# Side-chain changes in a minibinder against a Deinococcus CHRD domain

The binder covers a patch of strands and loops on a CHRD domain-containing protein from Deinococcus. The patch combines histidines and small nonpolar side chains with a pair of prolines and an exposed loop leucine. The 66-residue binder meets it with its second and third helices.

Target sequence: MMKRNVVLGVVAASVLSACTMMGQPRTLAFKHNPTPADPMAAGTAMVMTKADGMVTTTLTLTGLTPGKTYASHYHAFGPDSNTDPCASNGPVTVGFPPFTADASGRGTTSVTNEMAKIAGDLGAYINVHHGDALSVVPVCAPIKMTKG

Starting binder: SLADALVRLFRDSGDDDLFRRIYDAFLQRLLERQRGAGADADADADDDADQRLFIFLMRAYQRLDQ

Here is the predicted structure of the unmutated complex.
Amino acid sequence: MMKRNVVLGVVAASVLSACTMMGQPRTLAFKHNPTPADPMAAGTAMVMTKADGMVTTTLTLTGLTPGKTYASHYHAFGPDSNTDPCASNGPVTVGFPPFTADASGRGTTSVTNEMAKIAGDLGAYINVHHGDALSVVPVCAPIKMTKG
Amino acid sequence: SLADALVRLFRDSGDDDLFRRIYDAFLQRLLERQRGAGADADADADDDADQRLFIFLMRAYQRLDQ
């Protein structure tokens, strides 16, 4: 039996030059809420200001329930906390397209809008809900945004 | 189906943004009702119907994006 082949484990260096040159994207981690739902749910929100001043936010989530449809939206940082946007009960501002988790429990969605429509003076937060049970909110990403 | 007809209506008219605003407004209403449940708690049956309507709207939204 011939000796097995050489495995080339070369990970191509990821060049993020375009993102770095256009404007620094902000990557914010989702925090898990104290709920048993989707106990492995985690992910990031990538917030990028485009050259025209519009803000694109992309959610990338893992540990979701395969086949489940999720709803997500921004809230303005609200009045019930001055330190934790996720606990501040702010109004809904801008919603993301709903998305369905794939067979691996991954989901993604994206929205583009004006900063003034997304956040208040103190910032915003992003909730992710079960689409069939809106009271179930496995994760939230707090975002402090600079007033534009 | 009704969902297909709704999607065709918004897509053909070029009113995708209007649909998204309606979706966001309905979601905000549902979340506000949950937040105020202790003060206005006589709508449990309406909560189920509104949840089913929201599921319908999510399906329509996903078709519209295709």

All structures and binding outcomes here are computational estimates, and none has been measured. Each mutant is made from the working design, the best one so far, and compared with it.

## The histidine patch and the proline pair

With L27→F in binder helix 2, predicted binding rises sharply. Leucine touches target H73 and L134, and phenylalanine keeps these while also reaching A71, V92 and H129. The broad ring probably fills this patch more completely. Binder D24 also gains a hydrogen bond to target H73, while binder L31 loses contact with that histidine. F27 enters the working design.

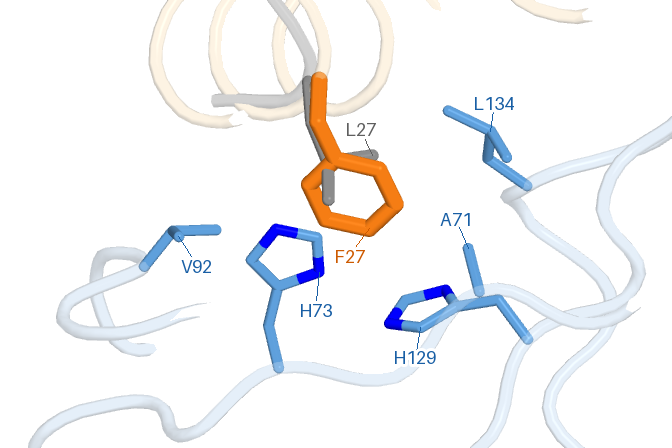
L27→F beside target A71, H73, V92, H129 and L134, with the old side chain gray, the new one orange and target residues blue. Dashes in these pictures mark polar contacts in a single prediction; the text counts only contacts that most of the models share.

The predicted verdict on Y61→A, in helix 3, is much worse binding. Tyrosine lies against target P97 and P98, whereas alanine reaches only P98. Aromatic faces stack well on proline rings, and a new contact between binder F54 and target G131 apparently cannot make up the loss. Y61 stays.

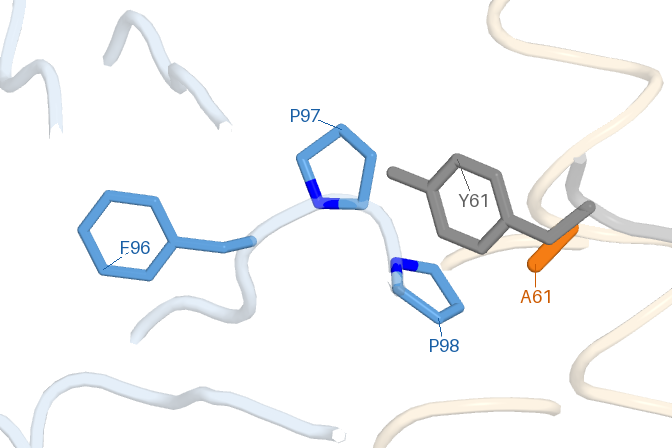
Y61→A near target F96, P97 and P98.

Applied together, F27→R and L30→A are predicted to be highly detrimental. No reliable bound arrangement emerges, so new contacts cannot be read. The pair puts a charge where the ring sat and shortens a neighbor that covered target L134. Either could be responsible, and both are dropped.

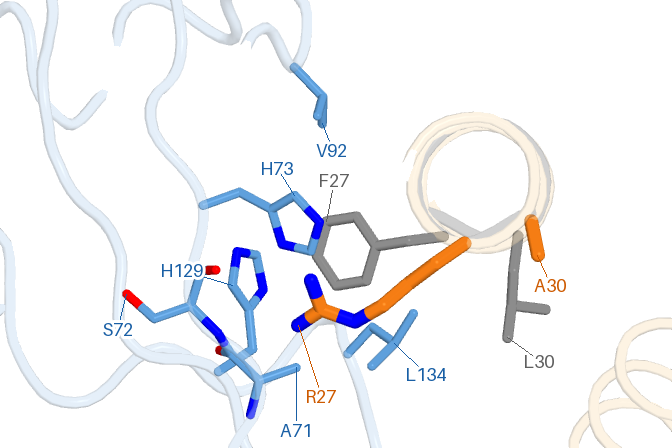
F27→R and L30→A, overlaid on the earlier design's pose, near target H73, V92, H129 and L134.

Carrying F27→Y, the binder is expected to attach about as firmly as before. Tyrosine retains most of the packing, gives up target A71 and hydrogen-bonds to H75 and H129. Those bonds may only repay the cost of removing water from the hydroxyl. F27 is retained.

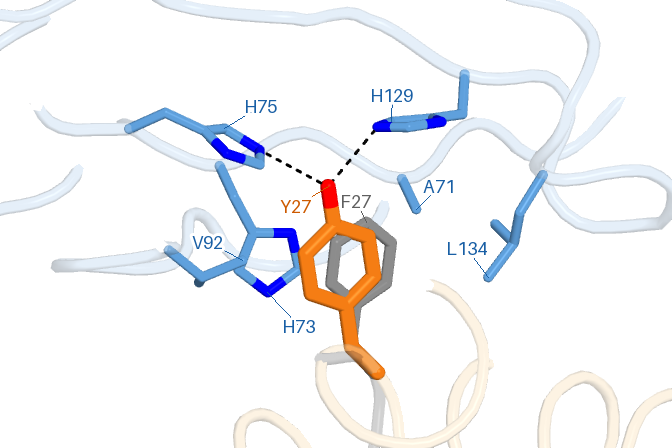
F27→Y among target A71, H73, H75, V92, H129 and L134.

The mutant combining Y23→A and F27→L is a far looser predicted binder, and its position on the target is uncertain. It gives up the helix 2 tyrosine that rests on target P98 and undoes the earlier gain at 27. Because the starting design docks with L27, losing Y23 plausibly adds to the damage. Neither change is kept.

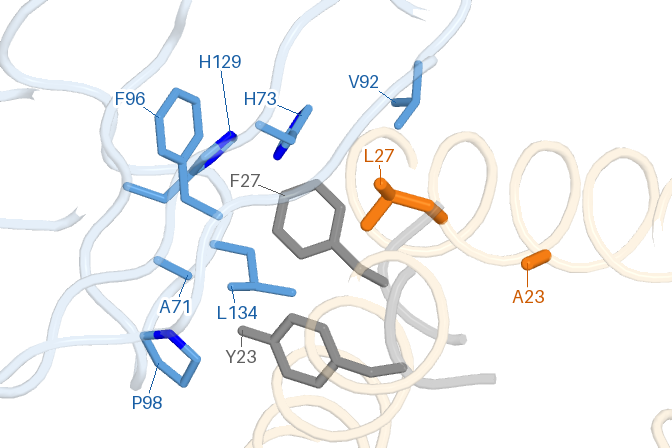
Y23→A and F27→L near target H73, V92, P98 and L134.

## Helix 2 along the L134 loop

With V7→A and L31→Y in place, computed binding rises. Position 7, in helix 1, has no lasting target contact with either side chain. At 31, leucine touches target H129 and L134, and tyrosine extends this to H75 and S135. Wider coverage is a plausible cause, although the changes are not tested separately. Both are carried forward.

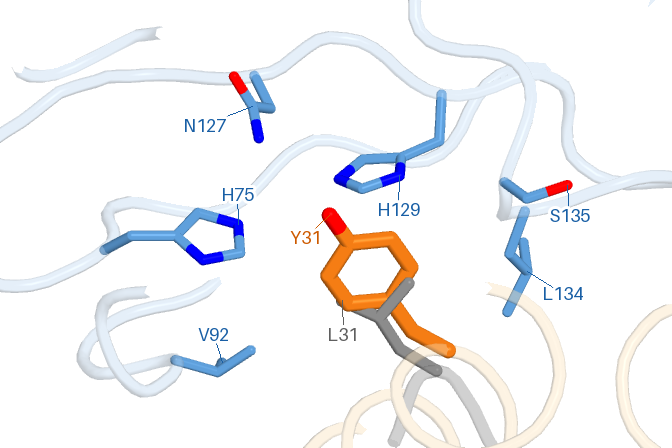
L31→Y near target H75, H129, L134 and S135.

For F27→Y with R35→Y, the predicted verdict is worse binding. Y27 again hydrogen-bonds to target H75 and H129. Binder R35 packs against target N89, which the substituted tyrosine only grazes. Binder Y31 also loses target L134 and S135, and binder Q34 loses its hydrogen bond to the L134 backbone. Since F27→Y alone was neutral earlier, suspicion falls on R35→Y or on crowding among the tyrosines. The pair is discarded.

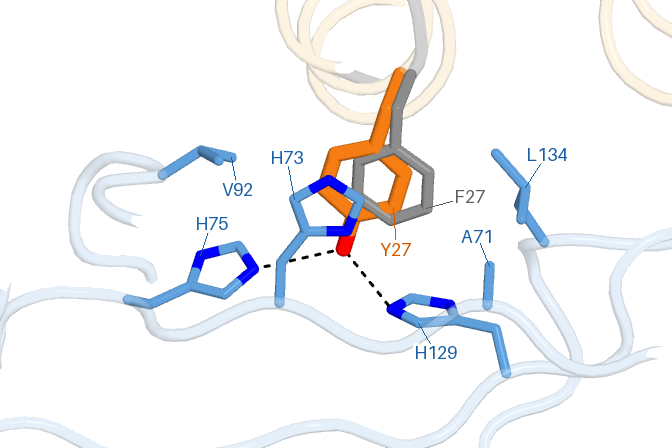
F27→Y beside target H73, H75, H129 and L134.

## Around P97 and P98

Q62→M, in helix 3, is predicted to be neutral. Glutamine contacts target P98 and hydrogen-bonds to T100, while methionine trades that bond for packing against T69 and F99, still touching P98. The exchange appears even, and Q62 stays.

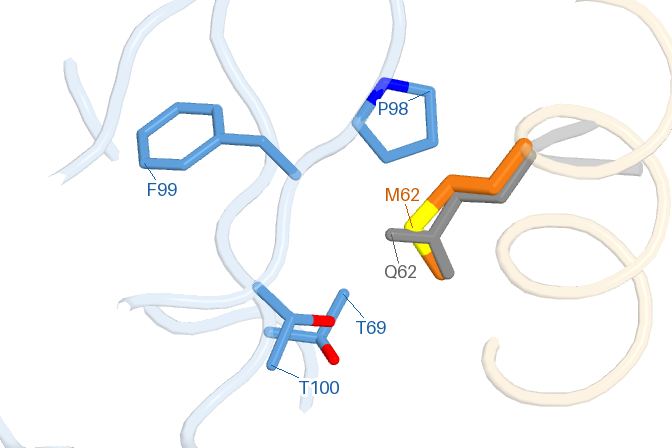
Q62→M near target T69, P98, F99 and T100.

Carrying Y23→Q and Y61→H, the binder is expected to attach far less firmly, and no dependable complex is modelled. Both binder tyrosines rest on target P98, with Y61 also covering P97. Smaller, more polar replacements probably serve the prolines poorly, but their separate effects are unknown. Both tyrosines are retained.

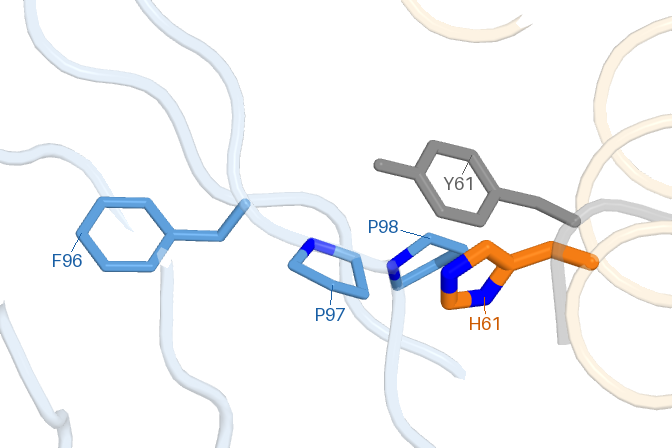
Y61→H, overlaid on the earlier design's pose, near target F96, P97 and P98.

The Y61→I mutant is a looser predicted binder and is set aside. Like alanine, isoleucine touches target P98 but misses P97. Hydrophobicity alone therefore seems insufficient, as a branched side chain lacks the reach and flat face of a ring.

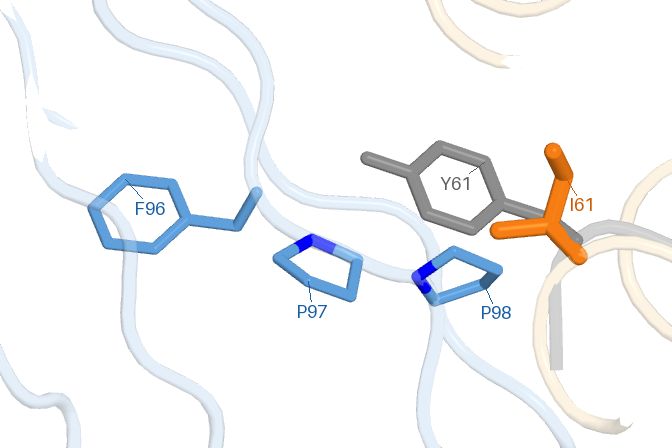
Y61→I beside target F96, P97 and P98.

## Helix 2 and positions away from the interface

With Y23→Q and Y31→F, predicted binding falls steeply, leaving no trustworthy pose to inspect. The first change removes a ring from target P98, and the second removes only a hydroxyl from the side chain lying against H75, H129, L134 and S135. Every mutant lacking Y23 has fared this way, which points to that position, though it is never changed alone. Neither change is adopted.

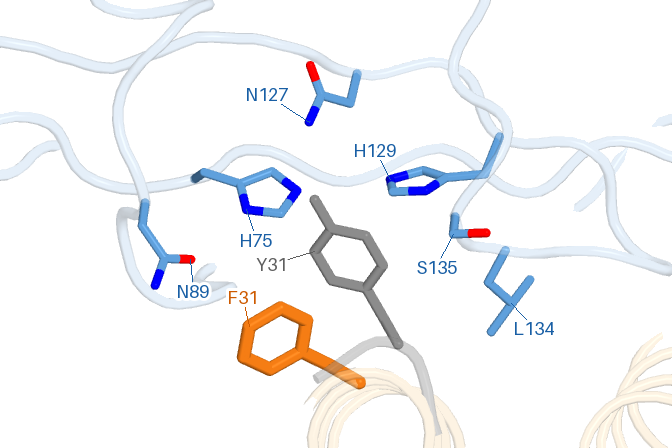
Y31→F, overlaid on the earlier design's pose, near target H75, H129, L134 and S135.

The predicted verdict on D15→Q is improved binding. Neither side chain at this helix 2 position makes a persistent target contact, so the contacts do not explain the gain. Removing a negative charge from the acidic binder might act indirectly. Q15 joins the working design.

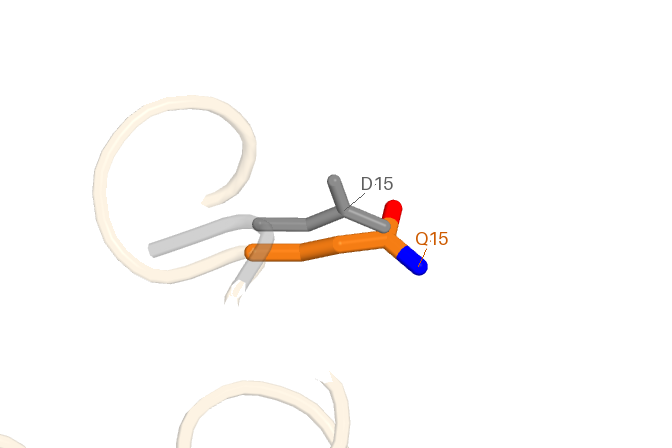
D15→Q, with no target residue close enough to draw.

Together, L6→V and Y31→E are predicted to be neutral. Position 6, in helix 1, stays clear of the target. E31 loses target H75 but still packs against H129 and L134, and binder R35 gains contact with target N89. This suggests that a ring is not essential at 31, where the methylenes of glutamate may supply enough packing. The working design is unchanged.

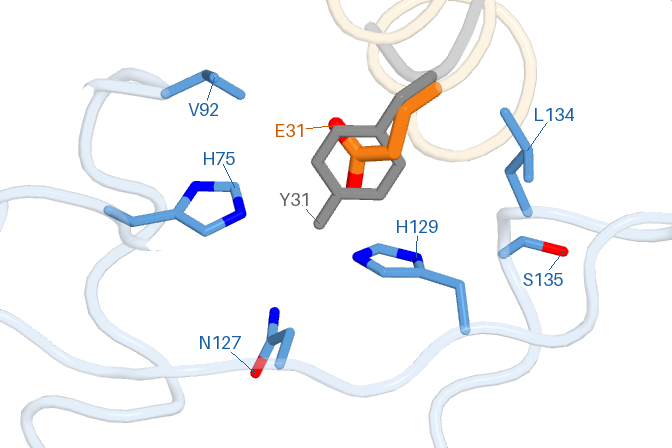
Y31→E near target H75, H129, L134 and S135.

## Contacts across both helices

Carrying D24→N and Q62→M, the binder is expected to attach with about equal firmness. Asparagine preserves the hydrogen bond from position 24 to target H73, suggesting that this bond needs no negative charge. M62 again exchanges the bond to target T100 for packing on T69 and F99. Neither is carried forward.

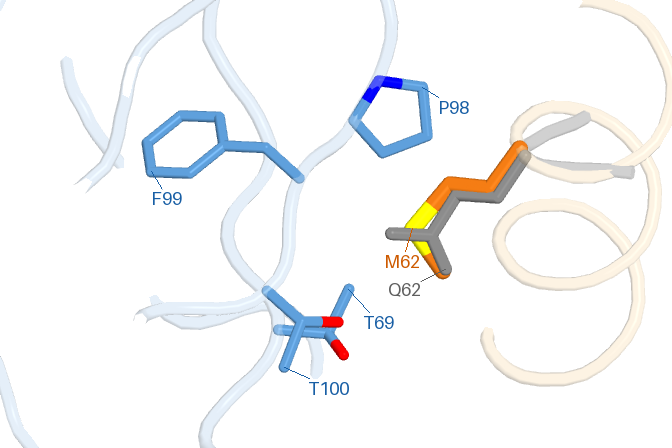
Q62→M beside target T69, P98, F99 and T100.

The mutant with R35→K and Y61→F is about as tight a predicted binder as the working design. Arginine and lysine both merely brush the target near N89 and S135. F61 keeps target P97 and P98 and adds F96, while binder D65 gains contact with P97. The ring thus seems to matter more than its hydroxyl. R35 and Y61 stay.

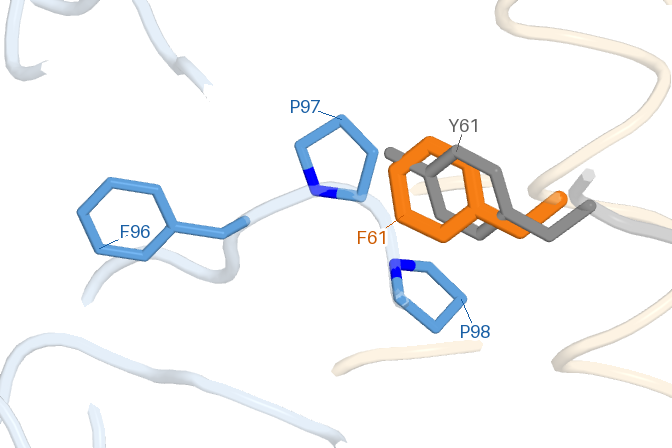
Y61→F against target F96, P97 and P98.

With Q62→M alone, now in the design containing Q15, computed binding again stays level. Methionine packs on target T69, P98 and F99 at the expense of the T100 hydrogen bond, and glutamine is retained.

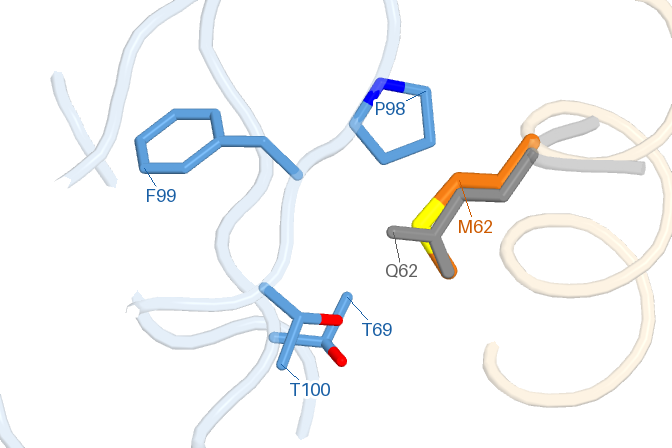
Q62→M with target T69, P98, F99 and T100.

For Y31→V with F54→S, the predicted verdict is much worse binding. V31 touches target H75 and V92 but loses H129 and L134. In helix 3, F54 packs on target A71 and L134, whereas serine only skims G131. Binder D24 and Q34 also lose their hydrogen bonds, and binder F27 loses target V92. Shrinking two side chains around L134 probably unsettles the wider interface, though the blame cannot be divided. Both changes are dropped.

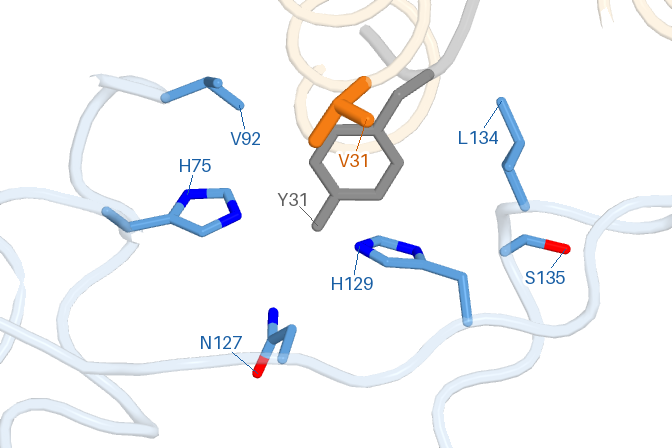
Y31→V near target H75, V92, H129 and L134.

## What the target favors

The best design carries V7→A, D15→Q, L27→F and L31→Y. It has a confidently modelled interface and is predicted to bind far better than the starting binder.

Final binder: SLADALARLFRDSGQDDLFRRIYDAFFQRLYERQRGAGADADADADDDADQRLFIFLMRAYQRLDQ

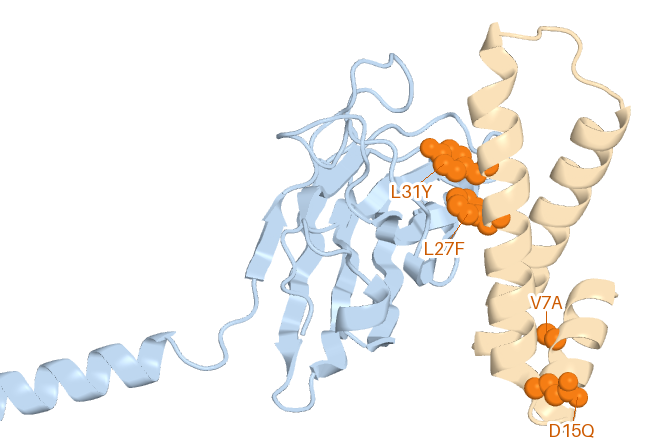
The final complex, with the target pale blue, the binder pale orange and side chains that differ from the start shown as orange spheres.

The predictions favor aromatic coverage of two areas. On the patch formed by target A71, H73, V92, H129 and L134, binder position 27 does best with phenylalanine or tyrosine. Binder L30, F54 and Y31 complete the packing around L134, with 31 apparently accepting either tyrosine or glutamate. At target P97 and P98, binder position 61 favors tyrosine or phenylalanine, and Y23 appears important on evidence from paired changes.

Other positions look more flexible. Binder 24 can bond to target H73 as aspartate or asparagine, 62 accepts glutamine or methionine, and 35 tolerates arginine or lysine. Away from the interface, glutamine is favored over aspartate at 15.

The predictions argue against alanine or isoleucine at 61 and against returning to leucine at 27. Less directly, they discourage removing the ring at 23, placing arginine at 27 or tyrosine at 35, and shrinking the side chains that surround target L134.